Editing an antibody Fv against an Asp23/Gls24 family protein

The target is an Asp23/Gls24 family envelope stress response protein from Coriobacteriia.

Target sequence: MEEKLNVDGLTIAPGVVETILSLAISQIDGVAIIGAPRMSEGVISAFNKRHASQGIIVTAEEEKITVEVHVQVYYGFRLPEVAAQIRSTTADALKSQVGVDVAAVNVFIDAIQFME

Starting Fv, numbered sequentially along each chain: VH: QVQLQESGPGLVAPSQSLSITCTVSGFSLTSYTVNWVRQPPGKGLEWLGMIGEKGSTLYNSALKSRLSISKDNSKSQVFLKMNSLHTDDTARYYCAREGNLSLDYWGQGTTVTVSS VL: DIVLTQSPASLSASVGETVTITCRASGNLDGFVAWYQQKQGKSPQLLVYYASRLADGVPSRFSGSGSGTQYSLKINSLQPDDFGSYYCQHIVELPWTFGGGTKLEIK

The predicted pose of the binder on its target:
Amino acid sequence: MEEKLNVDGLTIAPGVVETILSLAISQIDGVAIIGAPRMSEGVISAFNKRHASQGIIVTAEEEKITVEVHVQVYYGFRLPEVAAQIRSTTADALKSQVGVDVAAVNVFIDAIQFME
Amino acid sequence: QVQLQESGPGLVAPSQSLSITCTVSGFSLTSYTVNWVRQPPGKGLEWLGMIGEKGSTLYNSALKSRLSISKDNSKSQVFLKMNSLHTDDTARYYCAREGNLSLDYWGQGTTVTVSS
Amino acid sequence: DIVLTQSPASLSASVGETVTITCRASGNLDGFVAWYQQKQGKSPQLLVYYASRLADGVPSRFSGSGSGTQYSLKINSLQPDDFGSYYCQHIVELPWTFGGGTKLEIK
């Protein structure tokens, strides 16, 4: 089931927000992969498994916009700093390119990998 | 069933070298990073280093000059070597699989005593 | 290096009681915290990852919480099998470090 984002009379097509965020987040130093193909079965609901494999989940509940971001990060970066950059980049992209304020950005680093 | 098992020398003289083998089953070393952790008698846990899926290694900087981690994927074995032993290296040595930014499966550990 | 300070260092409690163990960090962990249980003579076992997620097979009477530099492990309705040592760990940067441990003794 696709869910449209409605803010101040603006309706955004399904997948557009996720694509905007994916492009912005992929430019952050230390981000290796967006997505979590080996998520634990007990971590997310069945409805969210498809979206979590894509790495970005946007929800609008009670007029609040929440974003979940799943990534893998390279060794050699400070995880809290990468997570903070993801949160600020997500918020900035939503504000500047979509025109919405985000209530929360929840960052999940699912694995750390080596630069090869 | 994921299992890890350490095998080591038991007693080693100071200034000599330590070699420990970690044999794994239930998962592939090409799919998971393996970590080494030690625990001196009656004390806490100390991270030693890790070896990644493609063989890249990282070490605790305090011990890096004396440590070497390698593996043989076809034998499902990970190796820890430590040179220039002193009595402070007496500990139980564990190998552990990395998953979900944690050490999700541990071996039983092998005790190494460094004594004259 | 990030230092993890656990408190208390040891405690005694009765079966059925609820206890809380804390882990305080010298720098922000942003939820990148794991908790391990180590029973006497055994290897550590993962209880909690991502500060609050239970590992597979861990009873729901265990729970983790916290943010920033302060994290807790809560054990509701203590069972005899819960005695042992508990360690927190961070993975925010190398080297990965563990807290000094909390020894839980059942009265």

All structures and binding outcomes here are computed predictions, untested by experiment.

Light Arg53 only brushes target Phe108. If we change light arginine 53 to tyrosine, do we lose affinity?

Result: Yes, predicted affinity falls, and the edit is dropped. The tyrosine packs against Phe108, but the pose shifts. Contacts form with target Ser40 and Val43, while heavy Met50 and Glu98 lose target Tyr75, which may outweigh the gains.

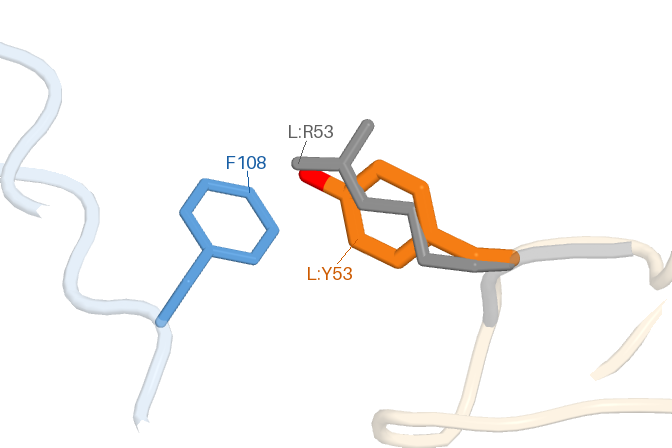
Light arginine 53 to tyrosine near target Phe108, with the old binder overlaid on the new pose (old side chain gray, new orange, target blue). Here and below, any dashes link polar atoms that lie close in one sampled model; the discussion ignores those that don't recur across predictions.

Heavy Leu101 lies against target Ile109, Asp110, Ala111 and Ile112. What does heavy leucine 101 to alanine do to affinity?

Result: It lowers predicted affinity, so leucine stays. Alanine merely grazes Ile109 and Asp110. A new backbone hydrogen bond from heavy Asn100 to target Asp110 apparently cannot replace the lost hydrophobic packing.

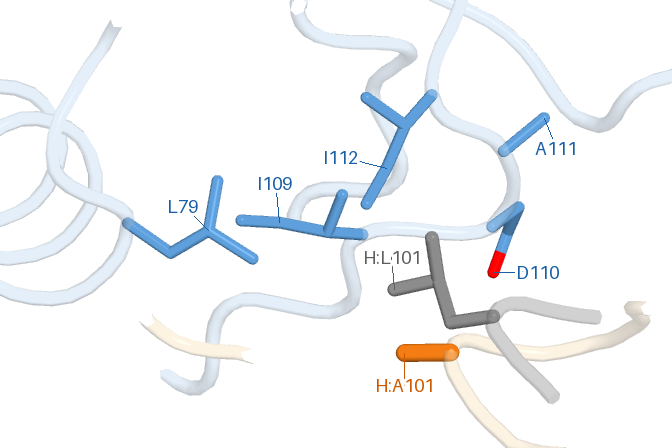
Heavy leucine 101 to alanine, with target Leu79 and Ile109 through Ile112.

Light Leu29 grazes target Pro80, while light Asp30 rests on that proline and forms a salt bridge with target Arg87. Would light leucine 29 to glutamate, with light aspartate 30 to glutamine, hurt the binder's grip?

Result: Yes, predicted binding weakens greatly, and neither edit is kept. No reliable pose emerges. Losing the charge that pairs with Arg87 is a plausible cause, but the edits cannot be judged separately.

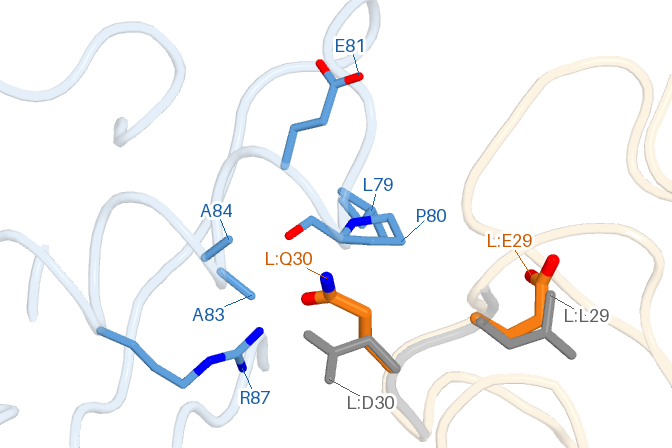
Light leucine 29 to glutamate and aspartate 30 to glutamine, overlaid on the parent's pose near target Pro80 and Arg87.

Heavy Ser56 contacts target Phe114 and hydrogen-bonds to target Glu116, and light Asp30 pairs with target Arg87. What verdict would you give heavy serine 56 to asparagine plus light aspartate 30 to asparagine?

Result: Very unfavourable; predicted binding drops sharply, and both edits are discarded. The binder's placement is uncertain. The light chain again loses an acid, though disturbing the heavy serine could matter as much.

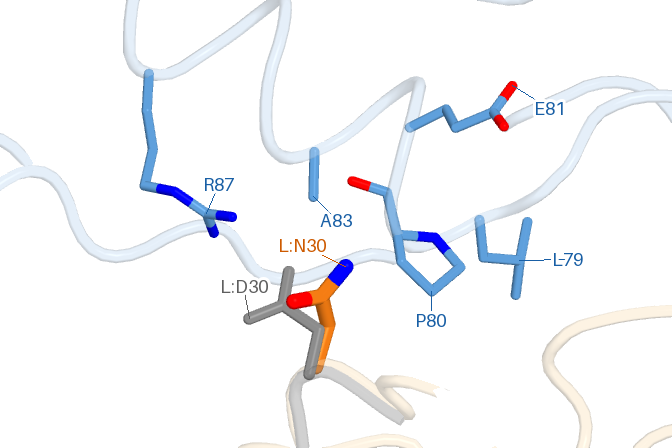
Light aspartate 30 to asparagine, overlaid on the parent's pose near target Pro80 and Arg87.

Heavy Glu98 hydrogen-bonds to target Tyr75, and light Glu93 forms a salt bridge with target Arg78. If we change heavy glutamate 98 to aspartate and light glutamate 93 to tryptophan, do we lose affinity?

Result: Yes, computed affinity falls, and the parent sequence stands. The shorter aspartate holds no steady contact, while tryptophan lies along target Gly76, Phe77 and Arg78. That packing seems a poor trade for the polar bonds.

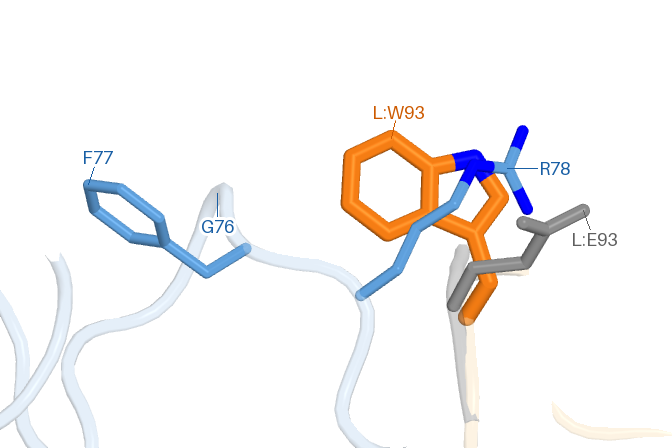
Light glutamate 93 to tryptophan, with target Gly76, Phe77 and Arg78.

Heavy Thr33 just reaches target Tyr75, and heavy Lys54 leans on target Glu116. What do heavy threonine 33 to isoleucine and heavy lysine 54 to arginine do to affinity?

Result: They lower predicted affinity greatly and are dropped. Without a dependable pose, contacts cannot explain the loss or assign it to either edit.

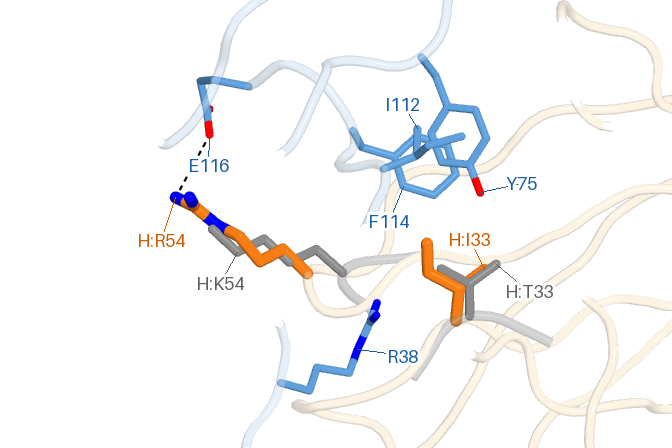
Heavy threonine 33 to isoleucine and lysine 54 to arginine, with target Tyr75, Phe114 and Glu116.

Light Phe32 sits on a hydrophobic patch formed by target Leu79, Pro80 and Ile109. Would light phenylalanine 32 to leucine hurt the binder's grip?

Result: Yes, modelled binding is far weaker, so phenylalanine stays. The variant cannot be placed with confidence. Leucine is also hydrophobic, but probably covers the patch less well than a flat ring.

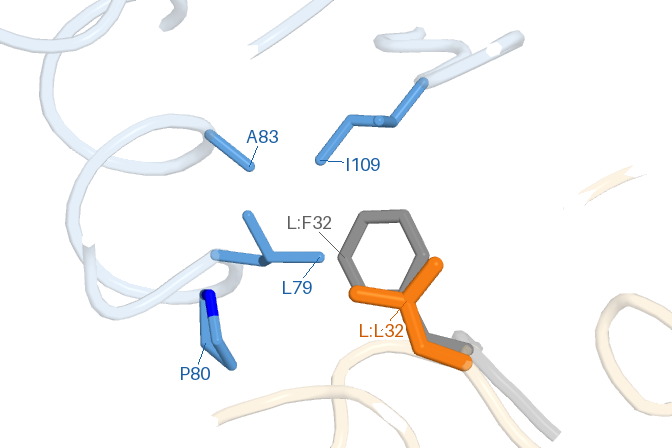
Light phenylalanine 32 to leucine, with target Leu79, Pro80, Ala83 and Ile109.

Heavy Ser56 meets target Phe114 and Glu116. Light Val92 touches target Pro80 and shares a backbone hydrogen bond with target Leu79. What verdict would you give heavy serine 56 to lysine plus light valine 92 to proline?

Result: Very unfavourable; predicted binding falls steeply, and neither edit is kept. The pose is unresolved. Proline may distort the bonded backbone, or lysine may fit badly where serine sat.

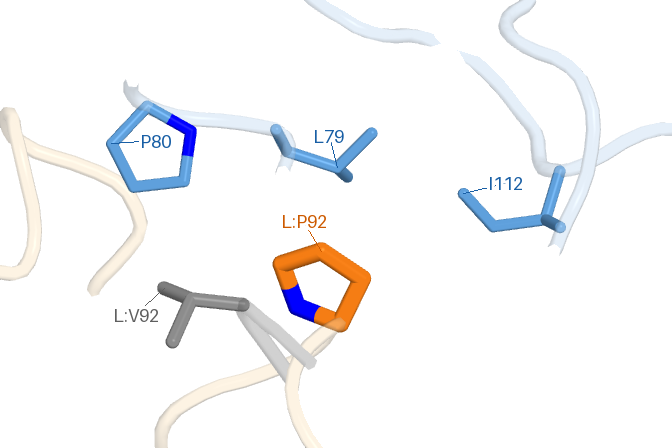
Light valine 92 to proline, with target Leu79, Pro80 and Ile112.

Light Phe32 covers target Leu79, Pro80 and Ile109. If we change light phenylalanine 32 to glutamate, do we lose affinity?

Result: Yes, predicted affinity falls sharply, and the edit is discarded. No trustworthy pose is found, plausibly because burying a charge against nonpolar side chains is costly.

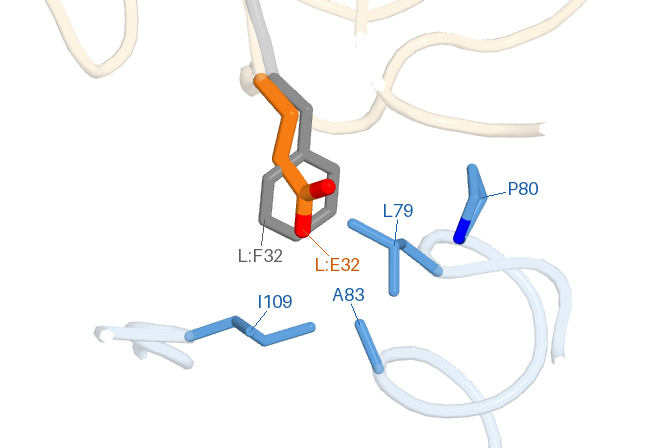
Light phenylalanine 32 to glutamate, overlaid on the parent's pose near target Leu79, Pro80 and Ile109.

At that same patch, what does light phenylalanine 32 to tryptophan do to affinity?

Result: It greatly lowers computed affinity, and the parent sequence stands. The pose is again uncertain. Aromatic character alone seems insufficient, and the larger ring system may not fit.

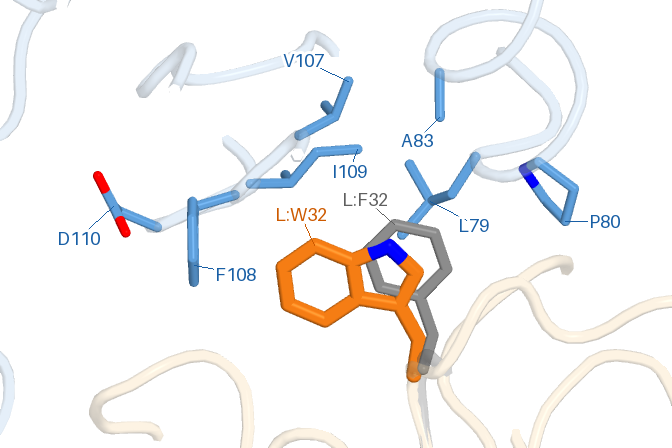
Light phenylalanine 32 to tryptophan, overlaid on the parent's pose near target Leu79, Pro80 and Ile109.

Light Val92 lies against target Pro80, its backbone bonded to target Leu79. Would light valine 92 to methionine hurt the binder's grip?

Result: Yes, binding is predicted to be much weaker, so valine stays. No reliable placement emerges. A short, branched side chain may support this backbone contact better than a long, flexible one.

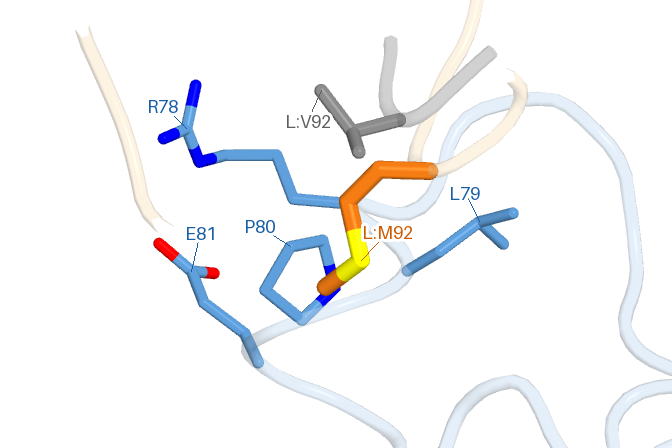
Light valine 92 to methionine, overlaid on the parent's pose near target Arg78 through Glu81.

Heavy Ser31 makes glancing contact with target Arg38. What verdict would you give heavy serine 31 to glutamine?

Result: Favourable; predicted binding goes up, and this variant becomes the parent sequence. Glutamine still only grazes Arg38, and heavy Leu101 loses its packing against target Asp110, so the contacts do not explain the gain.

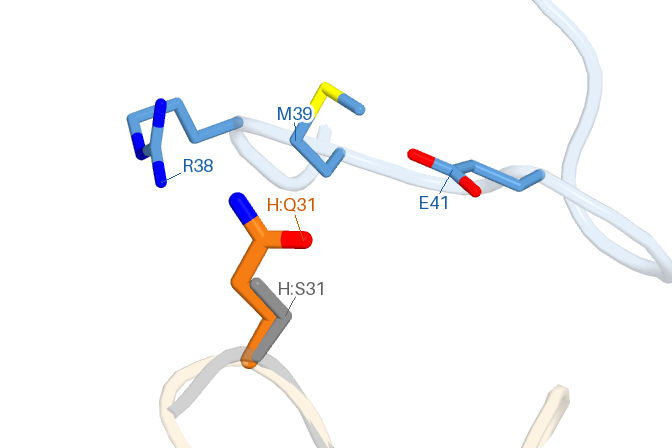
Heavy serine 31 to glutamine near target Arg38, Met39 and Glu41, with the old binder overlaid on the new pose.

Heavy Asn100 has no lasting contact with the target. If we change heavy asparagine 100 to arginine, do we lose affinity?

Result: No, predicted affinity is about the same, and the edit is not carried forward. Arginine finds no steady partner either, which probably explains why little changes.

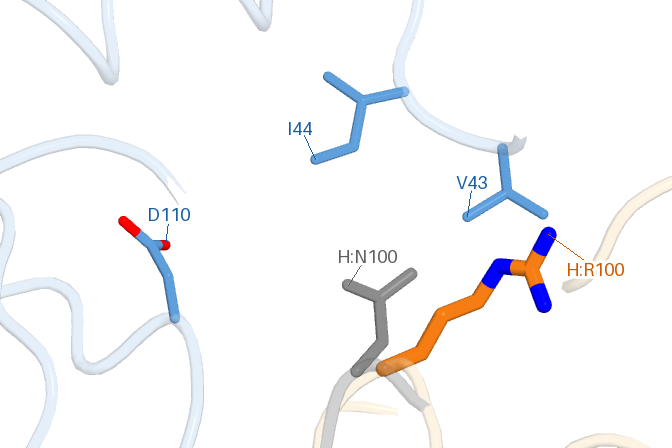
Heavy asparagine 100 to arginine, with target Val43, Ile44 and Asp110.

Heavy Gly52 lightly touches target Phe114. What does heavy glycine 52 to leucine do to affinity?

Result: It lowers modelled affinity sharply, so glycine stays. There is no dependable pose. A bulky side chain may crowd Phe114 or disturb a loop shape that needs glycine.

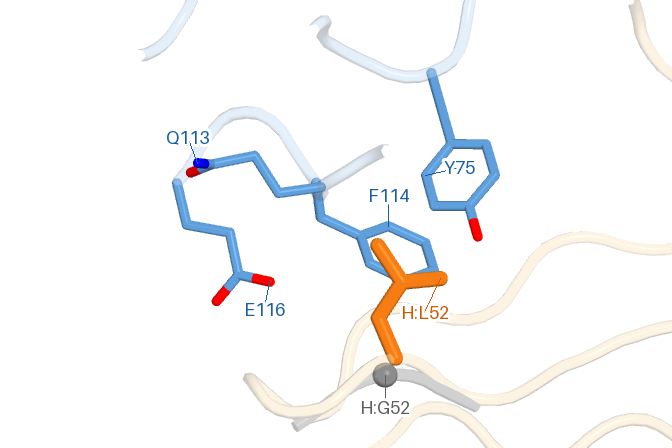
Heavy glycine 52 to leucine, overlaid on the parent's pose near target Tyr75, Phe114 and Glu116.

In the parent sequence carrying heavy Gln31, light Phe32 still covers target Leu79, Pro80 and Ile109. Would light phenylalanine 32 to leucine hurt the grip here?

Result: Yes, predicted binding is again far weaker, and the edit is dropped. Leucine keeps Leu79 but loses Pro80 and Ile109, supporting the idea that the ring spans the patch. Heavy Ser56 also loses its hydrogen bond to target Glu116.

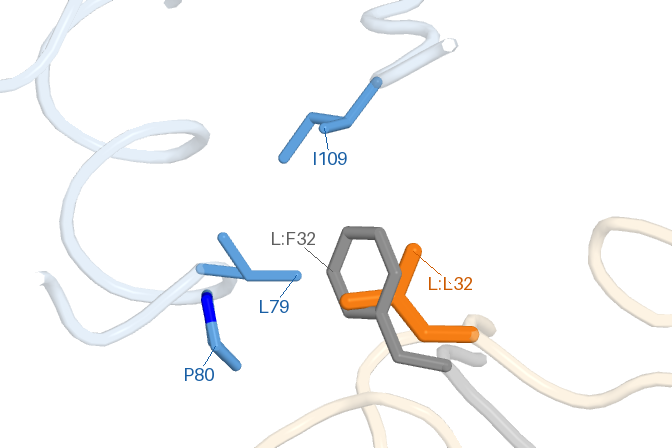
Light phenylalanine 32 to leucine, with target Leu79, Pro80 and Ile109.

Heavy Asn100 lacks a steady partner, and light Ile91 only skims target Leu79 and Ile112. What verdict would you give heavy asparagine 100 to isoleucine plus light isoleucine 91 to tryptophan?

Result: Favourable; predicted binding goes up, and both edits are kept. Heavy Ile100 packs against target Asp110, and light Trp91 against target Ile112. Light Trp96 now reaches target Tyr75 and Ile112, while heavy Leu101 trades target Ala111 for Leu79. Fuller hydrophobic packing probably helps, though neither edit can be credited alone.

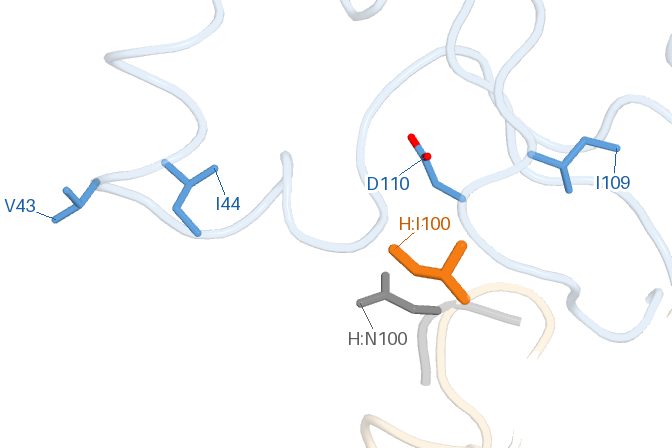
Heavy asparagine 100 to isoleucine, with target Val43, Ile44, Ile109 and Asp110.

The best design combines heavy Gln31, heavy Ile100 and light Trp91. It is predicted to bind far better than the starting Fv, with moderate confidence in its modelled interface.

Final sequence: VH: QVQLQESGPGLVAPSQSLSITCTVSGFSLTQYTVNWVRQPPGKGLEWLGMIGEKGSTLYNSALKSRLSISKDNSKSQVFLKMNSLHTDDTARYYCAREGILSLDYWGQGTTVTVSS VL: DIVLTQSPASLSASVGETVTITCRASGNLDGFVAWYQQKQGKSPQLLVYYASRLADGVPSRFSGSGSGTQYSLKINSLQPDDFGSYYCQHWVELPWTFGGGTKLEIK

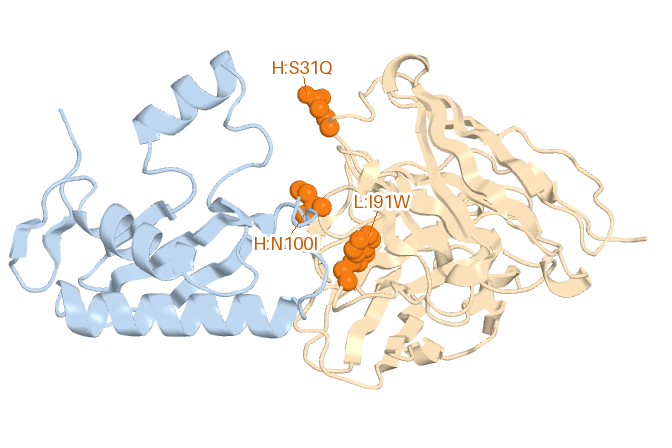
The whole final complex, with the target pale blue, the binder pale orange and the changed side chains as orange spheres.

The predictions favour a closely fitted hydrophobic centre over target Leu79, Pro80, Ile109 and Ile112, supplied by the ring of light Phe32, compact light Val92 and aliphatic heavy Leu101. They also favour heavy Ile100 and light Trp91 together and, for unclear reasons, heavy Gln31. All three replace residues that made little or no contact.

Around that centre, the favoured design keeps acidic light Asp30 and Glu93 opposite target Arg87 and Arg78. It has hydrogen bonds from heavy Glu98 to target Tyr75, heavy Ser56 to target Glu116, and light Tyr50 to the backbone of target Ile109. Nonpolar heavy Met50 and Leu58 cover target Tyr75 and Phe114. These preferences are less certain, resting on paired edits or contacts alone.

The predictions argue against leucine, glutamate or tryptophan at light 32, methionine at light 92, shrinking heavy Leu101 and adding bulk at heavy Gly52. They also disfavour tyrosine at light 53, where a new contact comes with a shifted pose and losses elsewhere.